User: The target is the ATP-dependent zinc metalloprotease FtsH from Enterobacteriaceae, possibly just one domain: MASESNGRKVDYSTFLQEVNNDQVREARINGREINVTKKDSNRYTTYIPVQDPKLLDNLLTKNVKVVGEPPEEPLEHHHHHH

The starting binder is a nanobody, numbered sequentially along its chain: QVQLVESGGGLVQAGGSLRLSCAASGRTSDVQYLGWFRQAPGKEREIVGAIKWNSGKAYYADSVRGRVTISRDYAQNTVYLQMNSLKPEDTAVYYCAAFILDPSSGGEQPGLKFYWGQGTQVTVSS

A model of the two together, with the target as the first chain:
């Protein structure tokens, strides 16, 4: 039976532990959702249960590649505001 | 509901320096980090570095280690990216980003959200 690598959810404390153990290659952040790719190529989703002021500190200290999700297409043009 | 305005992009020769600025306005009280991402053609928008807003401590991606410095002007809600020893592979659109707790009152759970500026082009010629 195949594992659900793309739909698998892992608790946030386990994600942080794996970051600290140098097991995480990439974290794709969109709101509270983090799509994680491990160095062994396994992937999972985790969620930030509350605001974590040390999230980026931990990721960047461990050289995790951080990817931001692009914004949605705007409904109208942006104007210059000066 | 934060607005980010980048400035300082342009054309620079390899080995040169460039300083980018990002001014934040609007609802800035929930900002946890301000930072810089860059996106080269055909690549993902990847972090360059970020500064923790309240402490001023900065963090950098390994790809730019030793060549960039992020600083802030807390009173003016402005973050800067000083880039030195620029290489052609640093050519990209550079985006300012704010990482903000979204206090959704419409039923969504709170979460860290990226708010993006419009980007500023940096082109490093060889």
């Amino acid at each position: 039976m195949a594992s659900e690598s793309n739909g698998r959810k892992v608790d946030y404390s386990t994600f942080l532990q794996e970051v600290n153990n140098d097991q995480v290659r990439e974290a794709r952040i969109n709101g509270r959702e983090i799509n994680v790719t491990k160095k062994d190529s396994n992937r999972y989703t985790t969620y930030i249960p509350v605001q974590d002021p040390k999230l980026l500190d931990n990721l960047l200290t461990k050289n995790v590649k951080v990817v931001g999700e692009p914004p949605e297409e705007p409904l109208e043009h942006h104007h210059h505001h000066h | 509901q934060v607005q980010l305005v980048e400035s300082g992009g342009g054309l620079v020769q390899a080995g040169g320096s460039l300083r980018l600025s990002c001014a934040a306005s609007g609802r800035t009280s929930d900002v946890q980090y301000l930072g810089w991402f860059r996106q080269a053609p055909g690549k993902e928008r990847e972090i360059v570095g970020a500064i923790k807003w309240n402490s001023g401590k900065a963090y950098y991606a390994d790809s730019v280690r030793g060549r960039v410095t992020i600083s802030r002007d807390y009173a003016q809600n402005t973050v800067y990216l000083q880039m030195n020893s620029l290489k052609p592979e640093d050519t990209a659109v550079y985006y300012c980003a704010a990482f903000i707790l979204d206090p959704s009152s419409g039923g969504e759970q709170p979460g860290l959200k990226f708010y993006w500026g419009q980007g500023t082009q940096v082109t490093v010629s060889s």

Where do they meet?

Reply: All structures and binding effects here are computed, not measured, and could be mistaken. The nanobody's framework lies along the target strand from Lys65 to Gly68. CDR1 and CDR2 face target Pro53 and the helix bearing Leu56, Asp57 and Leu60, while CDR3 reaches target Ile29, Arg32 and Gln51.

User: What does Tyr33 to Asp in CDR1 do?

Reply: Predicted affinity rises, and the edit is kept. Tyr33 hydrogen-bonds to target Asp57 and the Pro53 backbone and rests on Leu56; Asp keeps only the Leu56 contact. Binder Tyr59 gains contact with that leucine, but it and binder Lys52 lose their bonds to Asp57. These contacts don't explain the gain.

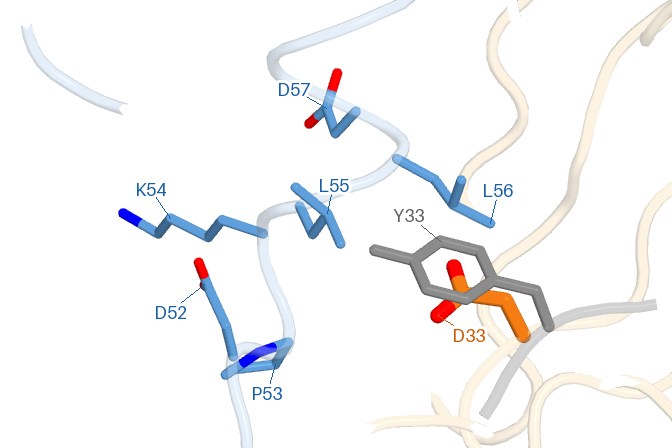
Tyr33 to Asp near target Pro53, Leu56 and Asp57, with the old side chain gray, the new one orange and target residues blue. Here and below, any dashes link polar atoms that lie close in one sampled model; the description keeps to bonds found in a majority of the models.

User: How about Gln32 to Glu in CDR1 with Gln109 to Gly in CDR3?

Reply: Predicted affinity holds level, so neither is adopted. Glu32 only grazes target Pro53, where Gln sits snugly, and Gly109 gives up the contact with target Arg32. Those contacts may be dispensable, or the edits may offset each other.

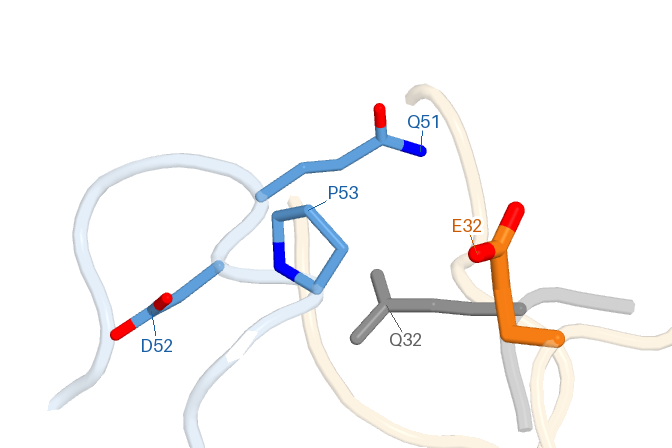
Gln32 to Glu beside target Gln51, Asp52 and Pro53.

User: And Gln32 to Glu with Leu101 to Trp in CDR3?

Reply: This candidate is about as good a predicted binder as the best design so far, which stands. Position 32 stays against target Pro53. Leu101 touches target Gln51, and Trp adds Ile48 and Asp52, without a net benefit for the pair.

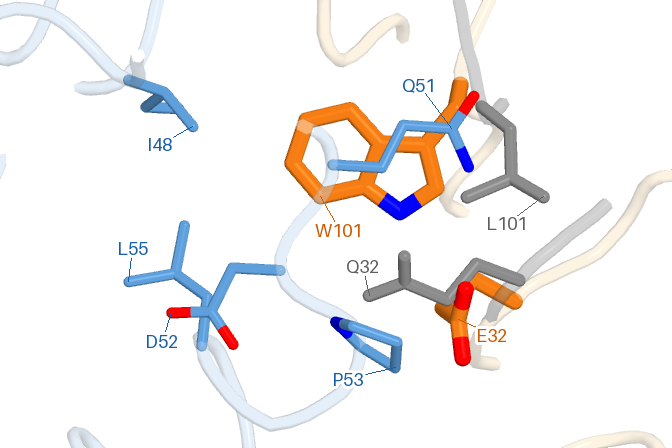
Leu101 to Trp and Gln32 to Glu near target Ile48, Gln51, Asp52 and Pro53.

User: What about Pro110 to Tyr and Phe114 to Trp, both in CDR3?

Reply: Predicted affinity hardly moves, and both are left out. Pro110 lies along target Ile48, Pro49 and Val50, whereas Tyr leans on Arg32. Trp114 merely brushes target Ile29 and Gly68, which Phe sits against, so the extra bulk brings no closer fit.

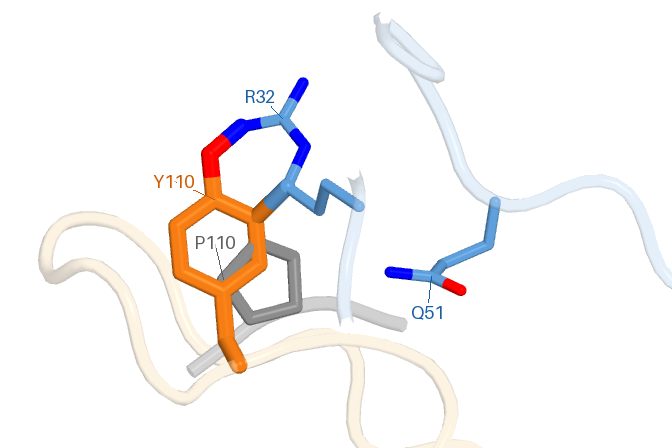
Pro110 to Tyr near target Arg32 and Gln51, with the old binder overlaid on the new pose.

User: What happens with Phe99 to Met in CDR3?

Reply: Predicted affinity is essentially unchanged, and Phe stays. Both side chains meet target Leu56, although binder Gln109 loses touch with target Arg32. A flexible hydrophobic chain apparently serves here as well as a ring.

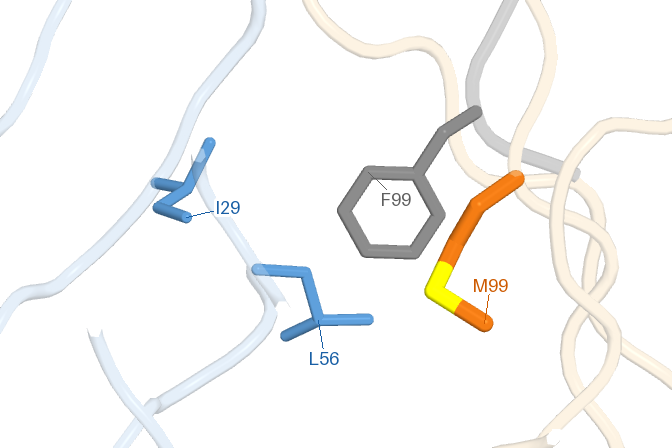
Phe99 to Met beside target Ile29 and Leu56.

User: And Phe114 to Ile in CDR3?

Reply: It is a comparable predicted binder, so Phe is retained. Ile keeps the hydrophobic contact with target Ile29 but no longer reaches Gly68, suggesting that this reach matters little.

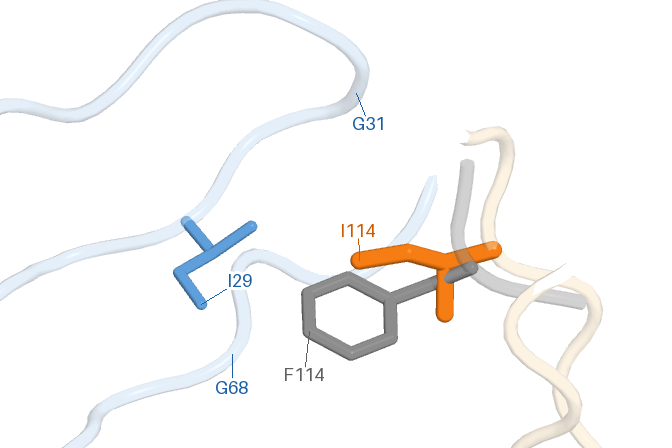
Phe114 to Ile near target Ile29, Gly31 and Gly68.

User: How does Asp33 to Gln in CDR1 fare with Tyr59 to Phe in CDR2?

Reply: Predicted affinity falls, and the pair is dropped. Beforehand, both residues touch target Leu56, and Tyr59 also covers Asp57 and Leu60. The candidate's placement is too uncertain to read new contacts or blame either edit.

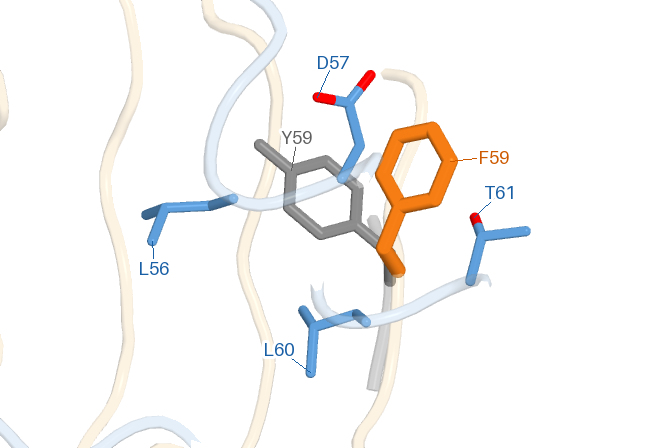
Tyr59 to Phe with target Leu56, Asp57, Leu60 and Thr61.

User: What about Leu101 to Trp alone?

Reply: This is a better predicted binder and becomes the best design so far. Where Leu meets only target Gln51, the broad indole also covers Ile48 and Val50, plausibly burying more hydrophobic surface. Glu32 seems to have masked this benefit in the earlier pairing.

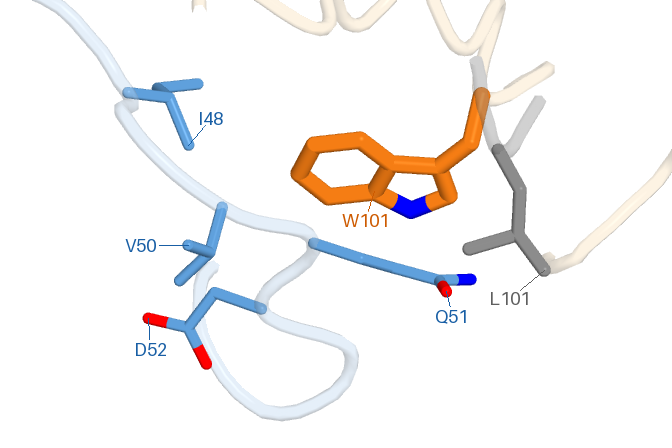
Leu101 to Trp beside target Ile48, Val50, Gln51 and Asp52.

User: And Phe99 to Tyr with Leu112 to Phe, both in CDR3?

Reply: The result is a poorer predicted binder and is set aside. Tyr99 leaves target Leu56 for Pro53, Leu55 and a hydrogen bond to the Asp52 backbone. Phe112 moves to target Asp52 and Pro53, losing Leu's Ile29 contact and backbone bond to Gly31. Displacing these anchors may outweigh a new backbone bond from binder Pro110 to target Arg32.

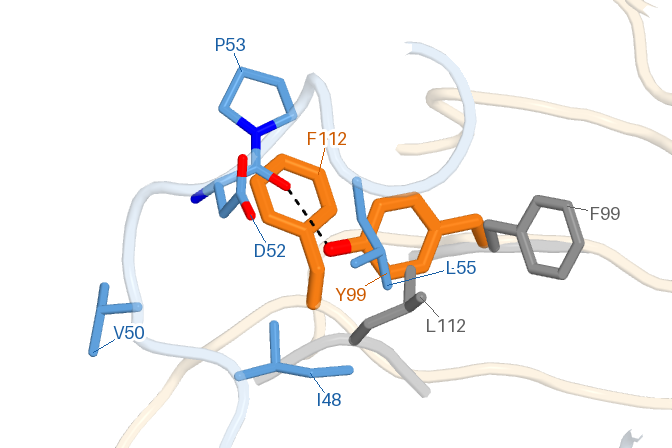
Leu112 to Phe and Phe99 to Tyr near target Asp52, Pro53 and Leu55, with the old binder overlaid on the new pose.

User: What do Asp102 to Glu and Gln109 to Gly do in CDR3?

Reply: Predicted affinity rises, and both carry forward. Asp102 has no lasting target contact, but the longer Glu forms a salt bridge with target Arg32. Gln109 rests against that arginine, whereas Gly bonds through its backbone to target Arg32 and Tyr47. Added reach and flexibility could both help; neither is isolated.

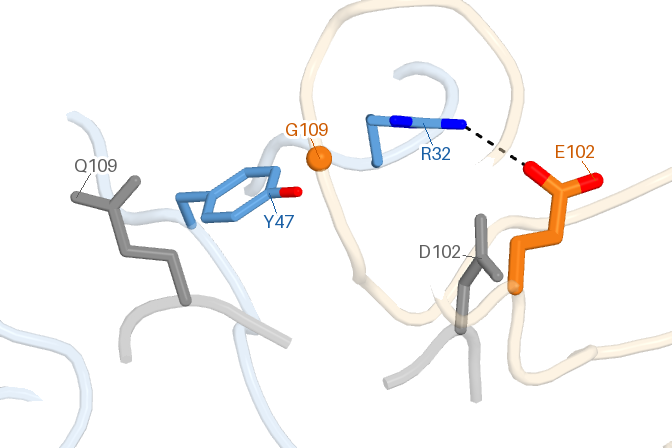
Gln109 to Gly and Asp102 to Glu near target Arg32 and Tyr47, with the old binder overlaid on the new pose.

User: How about Glu108 to Tyr in CDR3?

Reply: Predicted affinity falls, so Glu stays. It skims target Arg32 and Tyr47, while Tyr finds no stable partner. Losing negative charge near the arginine may be the cost, despite a new contact between binder Lys52 and target Asp57.

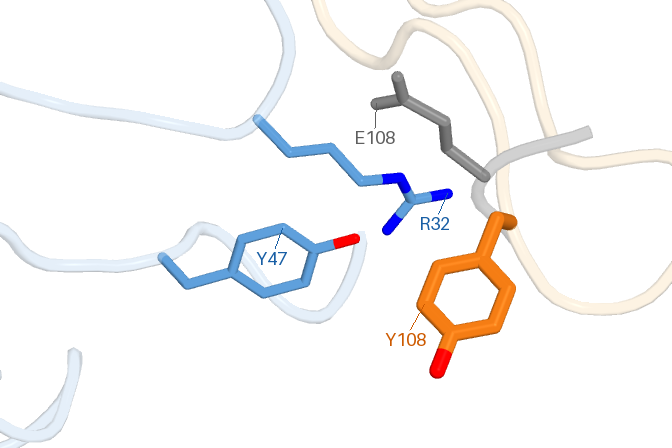
Glu108 to Tyr near target Arg32 and Tyr47.

User: And Gly106 to Leu with Gly111 to Val, also in CDR3?

Reply: They make a poorer predicted binder and are discarded. Position 106 stays clear of the target. Gly111 grazes target Tyr47 and Ile48, whereas Val presses on Gly31. Binder Trp101 trades target Val50 for Asp52, and binder Phe37 loses target Val66. The loop may need a glycine's freedom to settle.

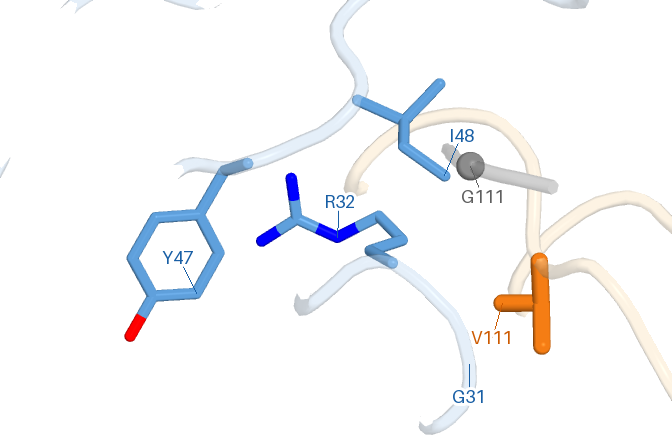
Gly111 to Val among target Gly31, Arg32, Tyr47 and Ile48.

User: What about Ala50 to Ser in CDR2, with Pro110 to Tyr and Leu112 to Val in CDR3?

Reply: Predicted affinity falls, and none is kept. Position 50 remains marginal beside target Leu56. Tyr110 exchanges a backbone bond to target Tyr47 for contact with Val50 and Gln51. Leu112, by now against target Ile48 and Gln51, gives way to a Val at Ile29 and Gly31. Binder Lys57 also loses its salt bridge to target Asp57, and no single cause stands out.

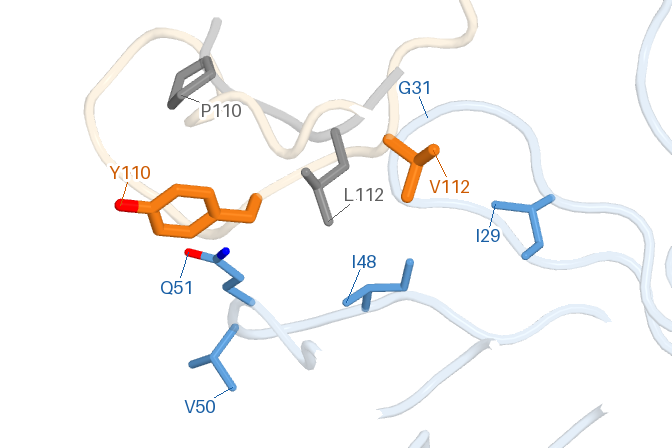
Leu112 to Val and Pro110 to Tyr near target Ile29, Gly31, Val50 and Gln51, with the old binder overlaid on the new pose.

User: And Ser104 to Asp in CDR3?

Reply: It is a poorer predicted binder, so Ser remains. Neither residue consistently touches the target, leaving the drop unexplained by contacts.

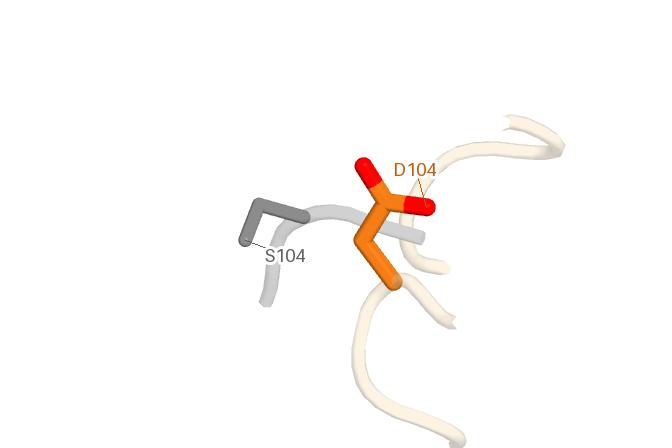
Ser104 to Asp, with no target residue near enough to draw.

User: What comes of Tyr59 to Arg in CDR2 with Leu112 to Tyr in CDR3?

Reply: Predicted affinity rises, giving a new best design so far. Arg59 gives up target Leu56 and Asp57, keeps Leu60 and hydrogen-bonds to Thr61. Tyr112 retains target Ile48, adds Leu55, shifts its backbone bond from Ile48 to Gly31 and bonds to the Asp52 backbone. Both combine packing with hydrogen bonding, which may suit these partly polar patches, though their shares are unknown.

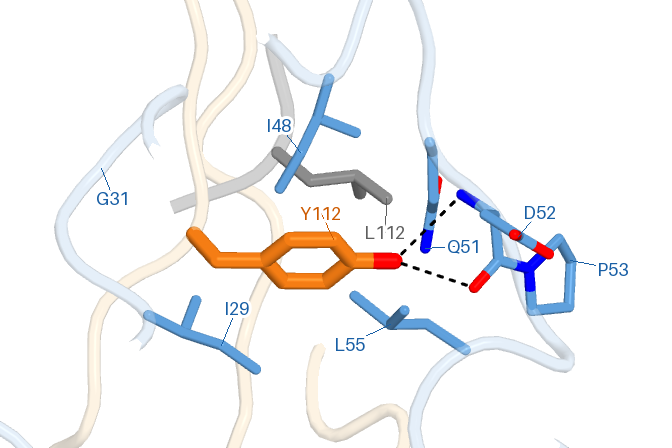
Leu112 to Tyr near target Gly31, Ile48, Asp52 and Leu55.

User: How does Asp33 to Leu in CDR1 do?

Reply: Predicted affinity falls sharply, and Asp stays. Leu keeps the target Leu56 contact and removes a like-charge pairing with Asp57, which now forms a salt bridge with binder Arg59. However, binder Gln32 and Lys52 lose their hydrogen bonds to the target backbone at Asp52 and Pro53. A small polar residue at 33 may let these neighbors seat.

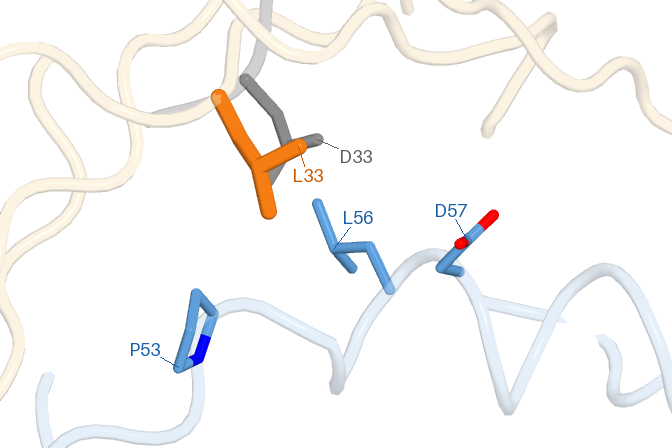
Asp33 to Leu beside target Pro53, Leu56 and Asp57.

User: And Arg59 to Lys in CDR2, with Pro103 to Asp and Pro110 to Ala in CDR3?

Reply: Together they give a better predicted binder, and all are kept. Lys59 preserves the target Leu60 and Thr61 contacts and adds Asp57. Position 103 stays off the target. Pro110 only skirts target Arg32, but Ala bonds to it through its backbone, and binder Trp101 now meets it too. Removing prolines may let the loop adjust, though no edit can be credited alone.

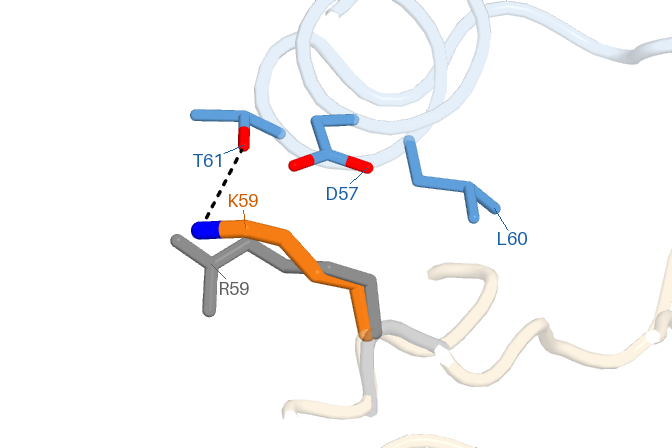
Arg59 to Lys beside target Asp57, Leu60 and Thr61.

User: What about Lys52 to Gln in CDR2 with Tyr112 to Phe in CDR3?

Reply: Predicted affinity stays about even, so neither is taken up. Gln52 loses the bonds to target Asp57 and the Pro53 backbone, but binder Lys59 and Gln32 respectively pick them up, perhaps compensating. Phe112 loses the bond to the target Asp52 backbone while keeping Gly31, Ile48 and Leu55 and adding Gln51.

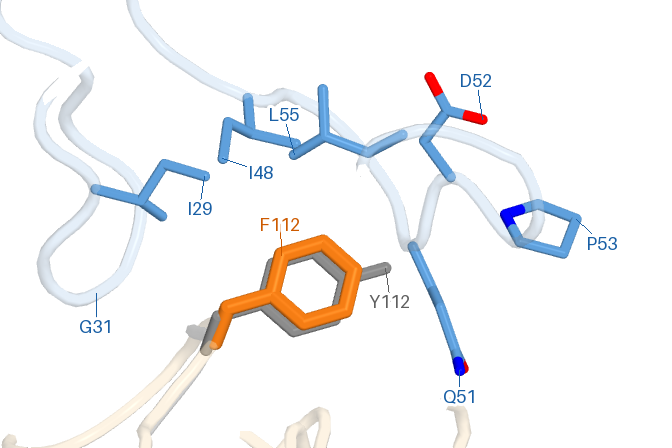
Tyr112 to Phe among target Gly31, Ile48, Gln51, Asp52 and Leu55.

User: Which design comes out best overall?

Reply: The one carrying Asp33, Lys59, Trp101, Glu102, Asp103, Gly109, Ala110 and Tyr112: QVQLVESGGGLVQAGGSLRLSCAASGRTSDVQDLGWFRQAPGKEREIVGAIKWNSGKAKYADSVRGRVTISRDYAQNTVYLQMNSLKPEDTAVYYCAAFIWEDSSGGEGAGYKFYWGQGTQVTVSS

It is a far better predicted binder than the start, with a confidently modelled interface.

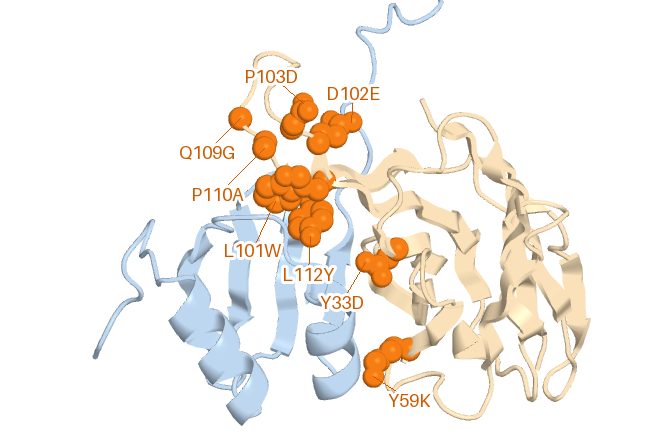
The whole final complex, with the target pale blue, the binder pale orange and side chains that differ from the start as orange spheres.

User: What does this target want from a binder?

Reply: The predicted interface rests on an unedited framework: binder Arg45 and Ile47 pair with the target backbone at Gly68 and Val66, while binder Glu44 and Glu46 form salt bridges with target Arg28 and Lys65.

In the loops, the predictions favor Asp at 33 and hydrophobic Phe or Met at 99 against target Leu56, and Trp at 101 over target Ile48, Val50 and Gln51. From combined edits, they also favor a long basic residue at 59 near target Leu60 and Thr61, an aromatic at 112 between target Ile48 and Leu55, and Glu102, Gly109 and Ala110 around target Arg32, although Glu102's salt bridge does not persist in the final model.

They disfavor Leu at 33 most strongly, along with Asp at 104, Tyr at 108, Tyr99 paired with Phe112, and replacing Gly106 and Gly111 together with bulkier hydrophobic residues.